# Design review: a nanobody against a DUF6262 family protein

The target is a DUF6262 family protein from Lachnospiraceae, and the sequence used may represent just one of its domains.

Target sequence: MMSKNISGLIKRNADLSAEKELNVKKALEKLKKSKKAFSVSEVCREAGVSRQYLHKHPDLLELVYKVSNTSSRSGKRNKDSMETHISILKATIREKDREIERLKRQHESNESYKEKYELAQAKIKELEMQLEEAYSLNLPTSL

Starting nanobody, 113 residues: QVQLQESGGGLVQPGGSLRLSCAASGTIIEIYNFGWYRQAPGKERELVASIRSNGKTNYAESVEGRFTISRDNVKNTLYLQMNSLKPEDTAMYYCRDNERNSWGQGTQVTVSS

Backbone model:
């Protein structure tokens, strides 16, 4: 049984997630350099990840859309398709704004954490001064 | 492959401003996370500012409010605008691709009265 080496497991999982994210970015770069229009599905195939993986990583999915959008020439100006995409993005922005407001209220309801943080910072500063005083008092080093 | 070339460093008086540039080739800076680092003589290299592919930025406490990281995706160039410079900002400044661990050669910034 692993004996509380949670930090090792967390690091391993972070490394695996970072590897998949990097693979998507490399695929995106390769497809953008080809200067041909490409889809999210093509990015997934090139990167070896599922569309579900991208949906679970919204910042990465937004990057893929942004880069693929600037790579494709819309059919001049396929304005209706662009307006549809803009409408979806605006809805997403409204959803995220609501979530930000909820998180702000939750953060402020954690005033006890803010007070504990300030007290911990003051204690750290106190301990740092005590450490410097210990060095100034020429503590015995005759070992 | 990935090549990063810094420029824009120099000698400046306290309170002055400089803008550092990092021209990237062999990569598309819009896709990856980048940062500016600095190393003063006898000190460890430290993160100054970073910009993620989604545009989110982060700053060391010592430079927040004075420095601004940005990029120009058309020119494929990363920038660091440095205002209100202090002598303690004197260092060699490096740009870095934070995801693939590529470094530029650095540009010297010296702030002296």
């Amino acid at each position: 049984m692993m004996s509380k080496n949670i930090s090792g497991l967390i690091k391993r999982n972070a490394d695996l997630s970072a590897e998949k994210e990097l693979n998507v970015k490399k695929a995106l770069e390769k497809l953008k350099k080809s200067k041909k229009a490409f889809s999210v599905s093509e990015v997934c195939r090139e990167a070896g990840v599922s569309r579900q993986y991208l949906h679970k990583h919204p910042d990465l999915l937004e990057l893929v859309y942004k880069v693929s959008n600037t790579s494709s020439r819309s059919g001049k100006r396929n304005k209706d398709s662009m307006e549809t995409h803009i409408s979806i993005l605006k809805a997403t922005i409204r959803e995220k704004d609501r979530e930000i407001e909820r998180l702000k209220r939750q953060h402020e309801s954690n005033e006890s954490y803010k007070e504990k943080y300030e007290l911990a910072q003051a204690k750290i500063k106190e301990l740092e001064m005590q450490l410097e005083e210990a060095y100034s008092l020429n503590l015995p080093t005759s070992l | 492959q990935v090549q990063l070339q810094e420029s824009g460093g120099g000698l400046v008086q306290p309170g002055g401003s400089l803008r550092l540039s990092c021209a990237a080739s062999g990569t598309i800076i819009e896709i990856y996370n980048f940062g500016w680092y600095r190393q003063a003589p006898g000190k460890e290299r430290e993160l100054v500012a970073s910009i993620r592919s989604n545009g989110k930025t982060n700053y060391a406490e010592s430079v927040e409010g004075r420095f601004t990281i940005s990029r120009d995706n058309v020119k494929n160039t990363l920038y660091l605008q440095m205002n209100s410079l202090k002598p303690e900002d004197t260092a060699m400044y490096y740009c870095r691709d934070n995801e693939r661990n590529s470094w530029g050669q650095g540009t010297q910034v010296t702030v002296s009265s």

The site is a helical surface where the target's Glu21, Lys25, Glu29, Lys32, Asp59 and Lys66 surround its hydrophobic Leu22, Leu28, Leu63 and Val67. The nanobody initially contacts it through all three CDR loops.

All structures and outcomes here come from computation, and none has been measured experimentally. Numbering runs sequentially along each chain, without an antibody scheme. Every substitution is in the binder and is made on the parent sequence, the best design up to that point.

## 1. E99R + R100H

E99R + R100H in CDR3 is predicted to be severely damaging. In the parent, Glu99 forms a salt bridge with target Lys25, and Arg100 forms one with target Glu29. The variant cannot be placed reliably, plausibly because one charge is reversed and the other largely removed.

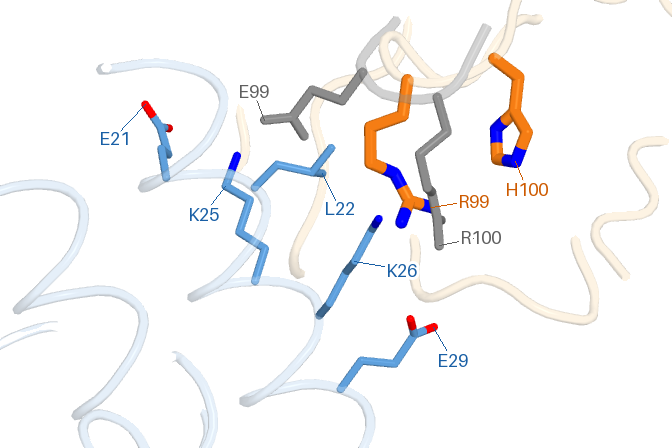
E99R + R100H laid onto the parent's pose near target Lys25 and Glu29, with old side chains gray, new ones orange and target residues blue. Each close-up shows one of several predicted models, with close polar atoms joined by dashes; the discussion ignores those that don't recur across predictions.

## 2. Y32F

With Y32F in CDR1, predicted affinity increases, and this variant becomes the parent. Phenylalanine keeps the ring's contacts with target Leu22, Lys25 and Glu29, giving up the hydrogen bond to Glu29. The binder repositions, and its Gly26 backbone bonds to target Lys33. Ring packing appears to matter more than the hydroxyl.

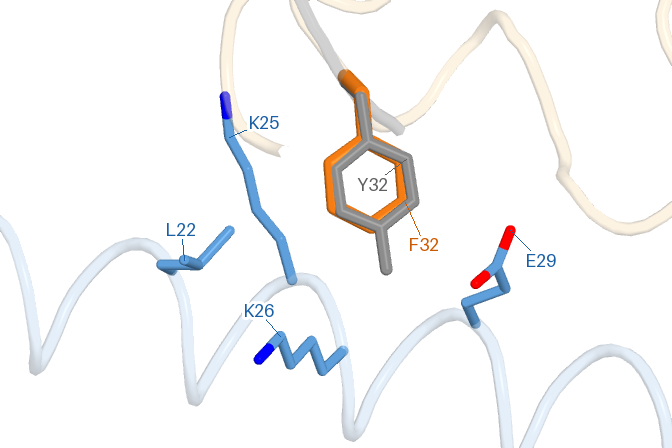
Y32F beside target Leu22, Lys25, Lys26 and Glu29.

## 3. I31L + E99S

I31L + E99S comes out far behind in the prediction. Ile31 in CDR1 sits against target Lys25, Leu28, Glu29 and Val67. Leucine branches differently, while serine cannot replace the Glu99 salt bridge. No dependable complex emerges, and either substitution could be responsible.

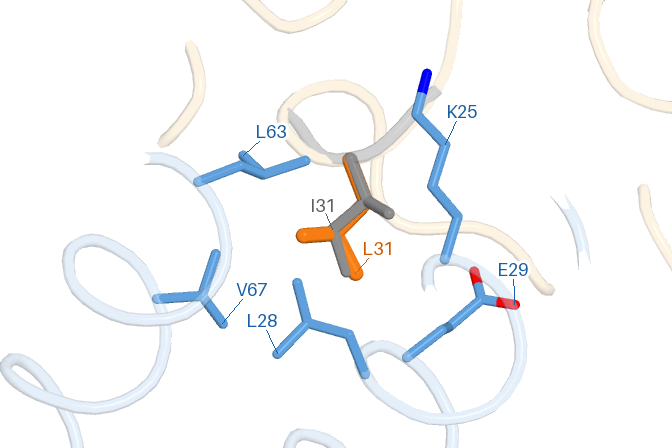
I31L laid onto the parent's pose among target Lys25, Leu28, Glu29, Leu63 and Val67.

## 4. I28D + K56R

I28D + K56R is predicted to be advantageous, and both substitutions are carried forward. In CDR1, Asp28 trades isoleucine's contacts with target Glu29 for a salt bridge with target Lys32. The binder resettles, letting its Glu30 pair with that lysine too, while its Gly26 and Thr27 lose hydrogen bonds.

In CDR2, Lys56 had no stable partner, and Arg56 lies near target Lys96, a potential repulsion. The new salt bridges are the likelier benefit, though neither substitution is tested alone.

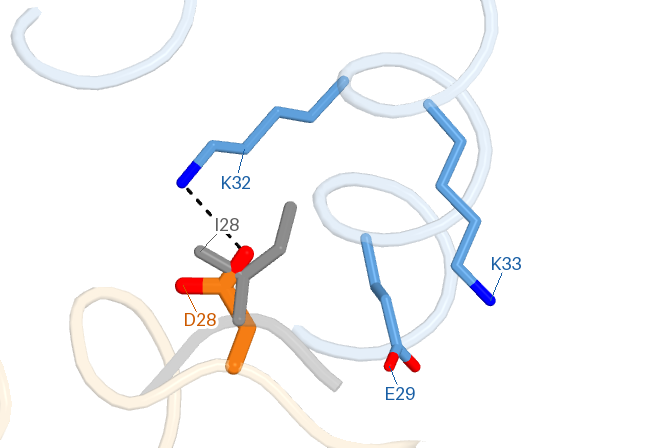
I28D beside target Glu29, Lys32 and Lys33.

## 5. I31L + N58Y

Predicted affinity decreases sharply with I31L + N58Y. Leu31 keeps the backbone hydrogen bond to target Lys25 but packs against target Leu63 instead of that lysine. As the binder moves, new polar contacts form, but its Asp28 and Glu30 lose packing. CDR2 position 58 has no consistent contact before or after, which casts suspicion on the leucine.

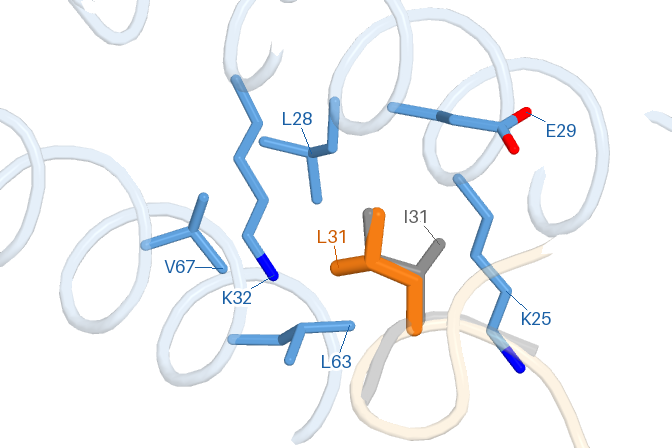
I31L, with the old binder laid onto the new pose, near target Lys25, Leu28 and Leu63.

## 6. R100P

R100P is predicted to be damaging. Proline cannot make the salt bridge to target Glu29 and finds no other partner. The binder also loses its Ile31 backbone bond to target Lys25 and its Phe32 contact with target Leu22, suggesting that position 100 helps seat CDR1.

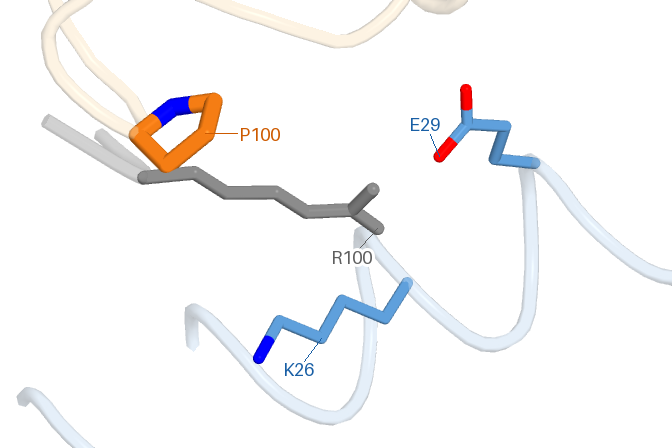
R100P beside target Lys26 and Glu29.

## 7. I31M + N33W

The prediction puts I31M + N33W far behind the parent. Both original CDR1 residues hydrogen-bond to target Lys25, Ile31 through its backbone. A flexible methionine and a bulky tryptophan may fit poorly here, but the variant's placement is too uncertain to tell.

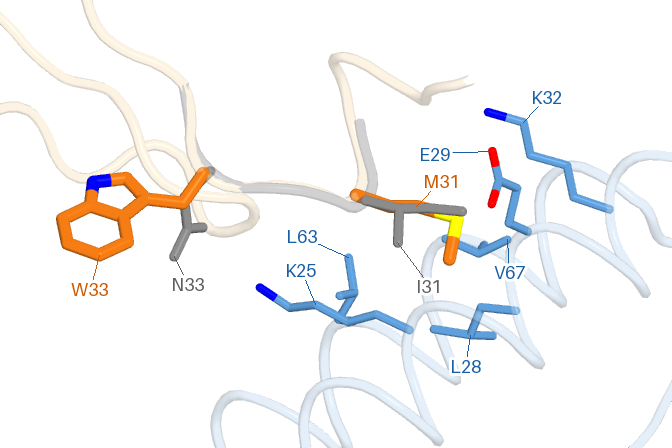
I31M + N33W laid onto the parent's pose near target Lys25, Leu28 and Glu29.

## 8. F32Y + R100F

With F32Y + R100F, predicted affinity decreases. Tyr32 regains its hydrogen bond to target Glu29, while Phe100 abandons the salt bridge there to lie against target Leu22 and Lys26. The binder's Ile31 and Asn33 both lose hydrogen bonds to target Lys25. Extra hydrophobic contact apparently does not compensate.

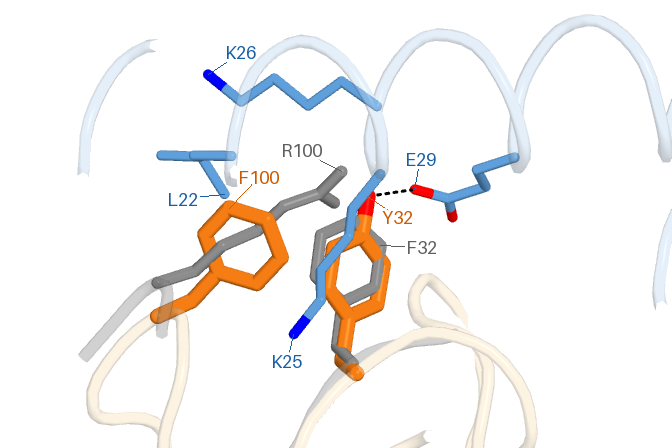
F32Y + R100F beside target Leu22, Lys25, Lys26 and Glu29.

## 9. I31L + E99S

On the current parent, I31L + E99S is predicted to be severely damaging. This time the complex can be interpreted: Leu31 again trades packing against target Lys25 for Leu63, and Ser99 only grazes target Leu22. Target Lys25 thus loses two packing partners and a salt bridge, which new polar contacts elsewhere do not seem to offset.

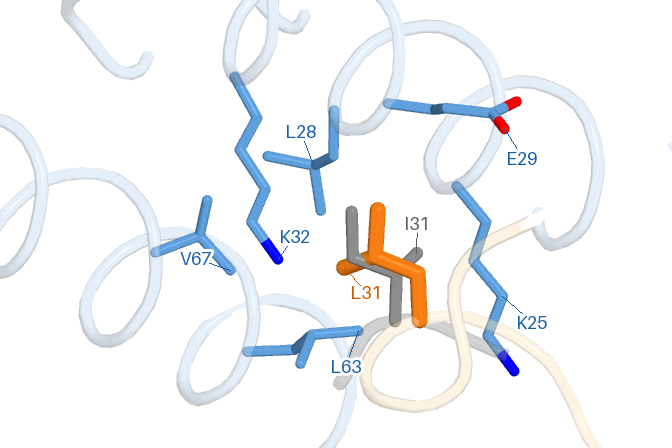
I31L among target Lys25, Leu28, Glu29, Leu63 and Val67.

## 10. S53W + E99Q

S53W + E99Q comes out behind in the prediction. In CDR2, Trp53 extends serine's contact with target Leu63 to Glu21 and Lys25. Gln99 avoids the repulsion from target Glu21 but reduces the Lys25 salt bridge to a hydrogen bond. The binder's Asn33 and Glu30 also lose contacts. Either added bulk or lost charge could explain the result.

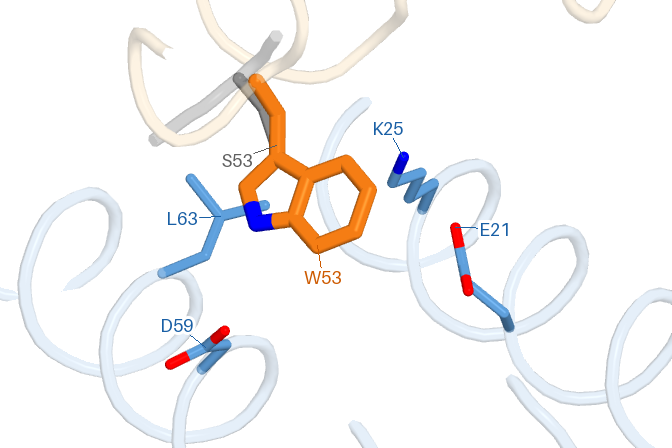
S53W beside target Glu21, Lys25, Asp59 and Leu63.

## 11. R52F

R52F in CDR2 brings a large decrease in predicted affinity. Arg52 has no lasting target contact, whereas Phe52 meets target Glu128, Leu131 and Glu132, far along the chain. The binder shifts and also reaches target Tyr135 and Leu139. An exposed aromatic ring may encourage a less favorable arrangement.

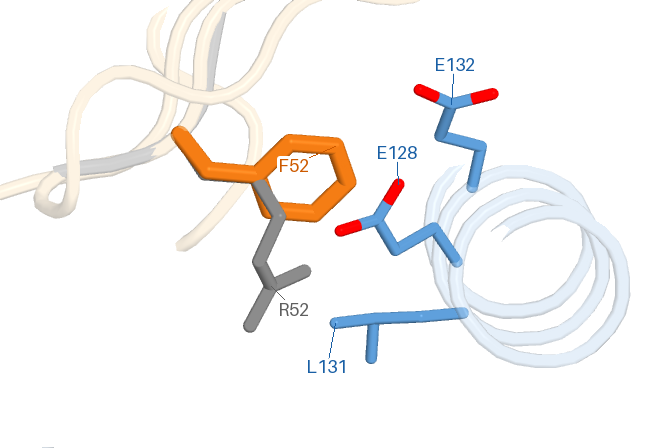
R52F, with the old binder laid onto the new pose, near target Glu128, Leu131 and Glu132.

## 12. E30D + E99T

E30D + E99T is predicted to be highly damaging. Glu30 in CDR1 bridges to target Lys32 and rests against target Lys66 and Val67. Aspartate keeps the charge with less reach, while threonine removes the charge facing target Lys25. No credible docking results, and the two effects cannot be separated.

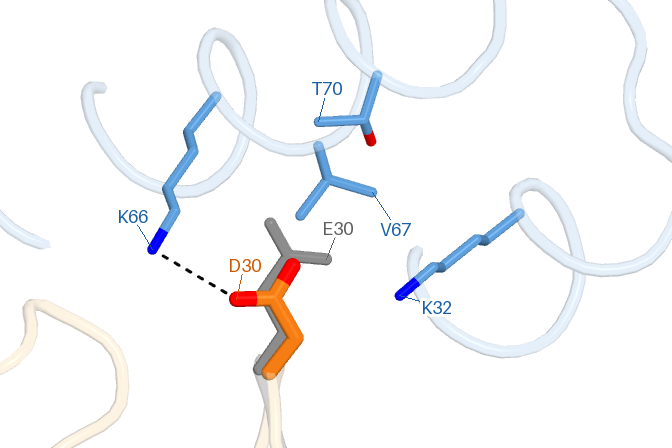
E30D beside target Lys32, Lys66, Val67 and Thr70.

## 13. F32Y

F32Y alone is predicted to be tolerated, with essentially no change, so the parent keeps phenylalanine. Tyr32 recovers the hydrogen bond to target Glu29 but leaves target Lys26. The binder's Arg56 gains a salt bridge with target Asp59, while its Asn33 loses the bond to target Lys25. Phenylalanine's earlier advantage therefore seems context-dependent, and the loss in trial 8 probably owes more to R100F.

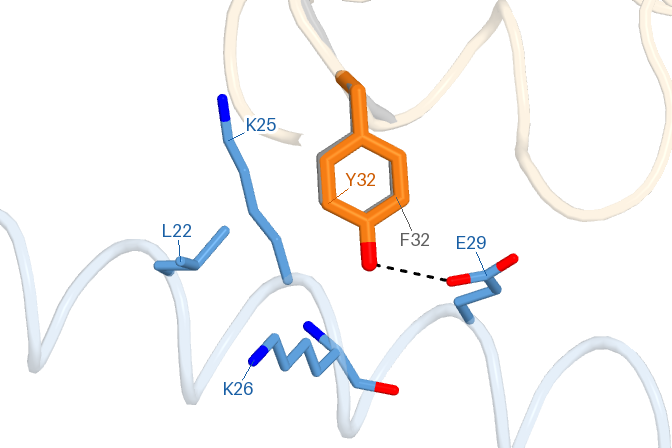
F32Y beside target Leu22, Lys25, Lys26 and Glu29.

## 14. T27P + E99I

Predicted affinity decreases steeply with T27P + E99I. Thr27 only brushes target Glu29, but proline could constrain CDR1, and Ile99 cannot form a salt bridge with target Lys25. The model finds no trustworthy complex, so both explanations remain open.

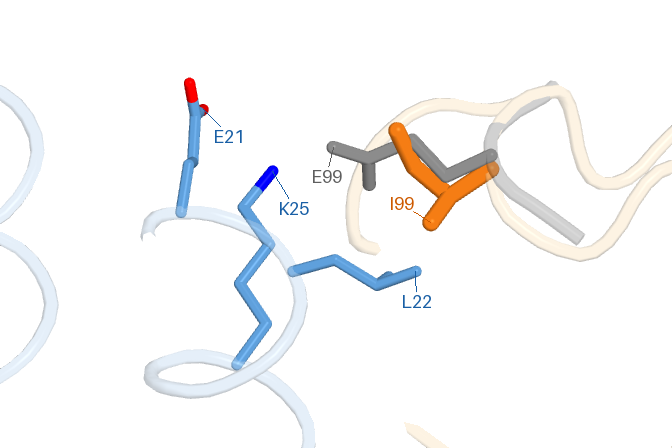
E99I laid onto the parent's pose near target Glu21, Leu22 and Lys25.

## 15. D28W + R100K

D28W + R100K falls behind in the prediction. Lys100 preserves the salt bridge with target Glu29. Trp28 lies against target Glu29 and Lys32 but forfeits aspartate's salt bridge to the latter, the more likely source of the loss.

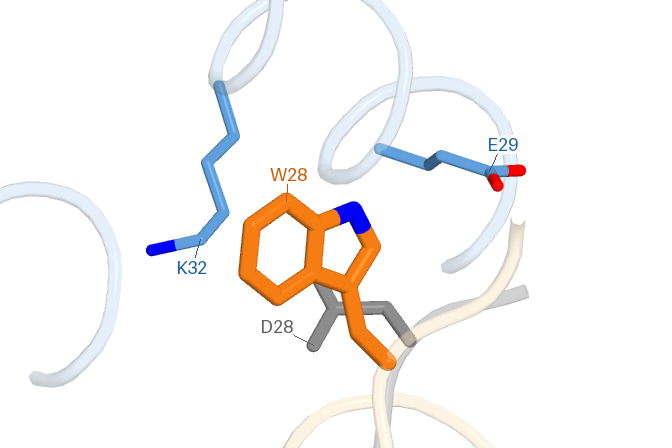
D28W beside target Glu29 and Lys32.

## 16. N33Y + R100N

N33Y + R100N is predicted to be damaging. Tyr33 loses asparagine's hydrogen bond to target Lys25 without a consistent replacement. Asn100 gives up the bridge to target Glu29 and only skims target Lys26. The binder's Ile31 backbone bond disappears too, as in trials 6 and 8, which also left position 100 uncharged.

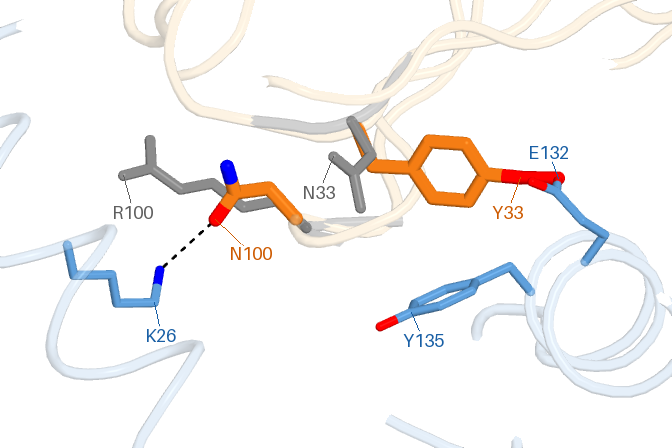
N33Y + R100N, with the old binder laid onto the new pose, near target Lys26, Glu132 and Tyr135.

## 17. R52P + R100K

R52P + R100K comes out ahead in the prediction, and both substitutions are kept. Pro52, like arginine, has no persistent target contact, and Lys100 maintains the bridge to target Glu29. The binder's Glu30 loses its packing against target Lys66. These contacts do not explain the gain, and neither substitution can be credited alone.

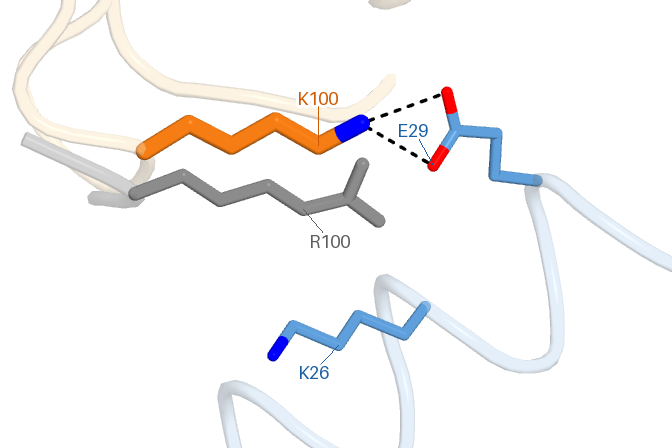
R100K beside target Lys26 and Glu29.

## What the target wants from a binder

The best design carries I28D + Y32F + R52P + K56R + R100K. It comes out far ahead of the start in the prediction, with a confidently modelled interface.

Final sequence: QVQLQESGGGLVQPGGSLRLSCAASGTDIEIFNFGWYRQAPGKERELVASIPSNGRTNYAESVEGRFTISRDNVKNTLYLQMNSLKPEDTAMYYCRDNEKNSWGQGTQVTVSS

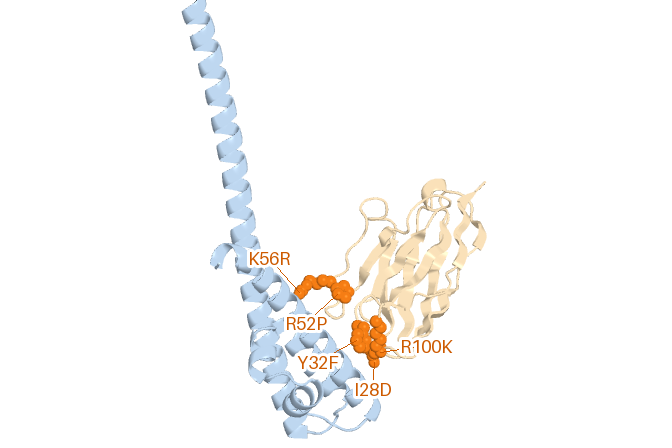
The final complex, with the target pale blue, the binder pale orange and side chains that differ from the start as orange spheres.

The predictions favor a compact hydrophobic center in CDR1. The binder's Ile31 fits against target Lys25, Leu28 and Glu29, with an aromatic ring beside it at position 32, where phenylalanine and tyrosine are comparable in the later parent. Every variant replacing Ile31 falls far behind, although each carries a second substitution.

Around this center, they favor complementary charges. The binder's Asp28 and Glu30 pair with target Lys32, and its Arg56 pairs with target Asp59 in the final model. Binder position 100 suits lysine or arginine, facing target Glu29. The binder's Glu99 and Asn33 engage target Lys25, and every variant replacing either fares worse, again always alongside another change.

The predictions argue against trading these polar partners for bulk, neutralizing position 99 or 100, or placing phenylalanine at position 52. Extra contacts alone do not ensure higher predicted affinity, especially when those around target Lys25, Glu29 and Lys32 are given up.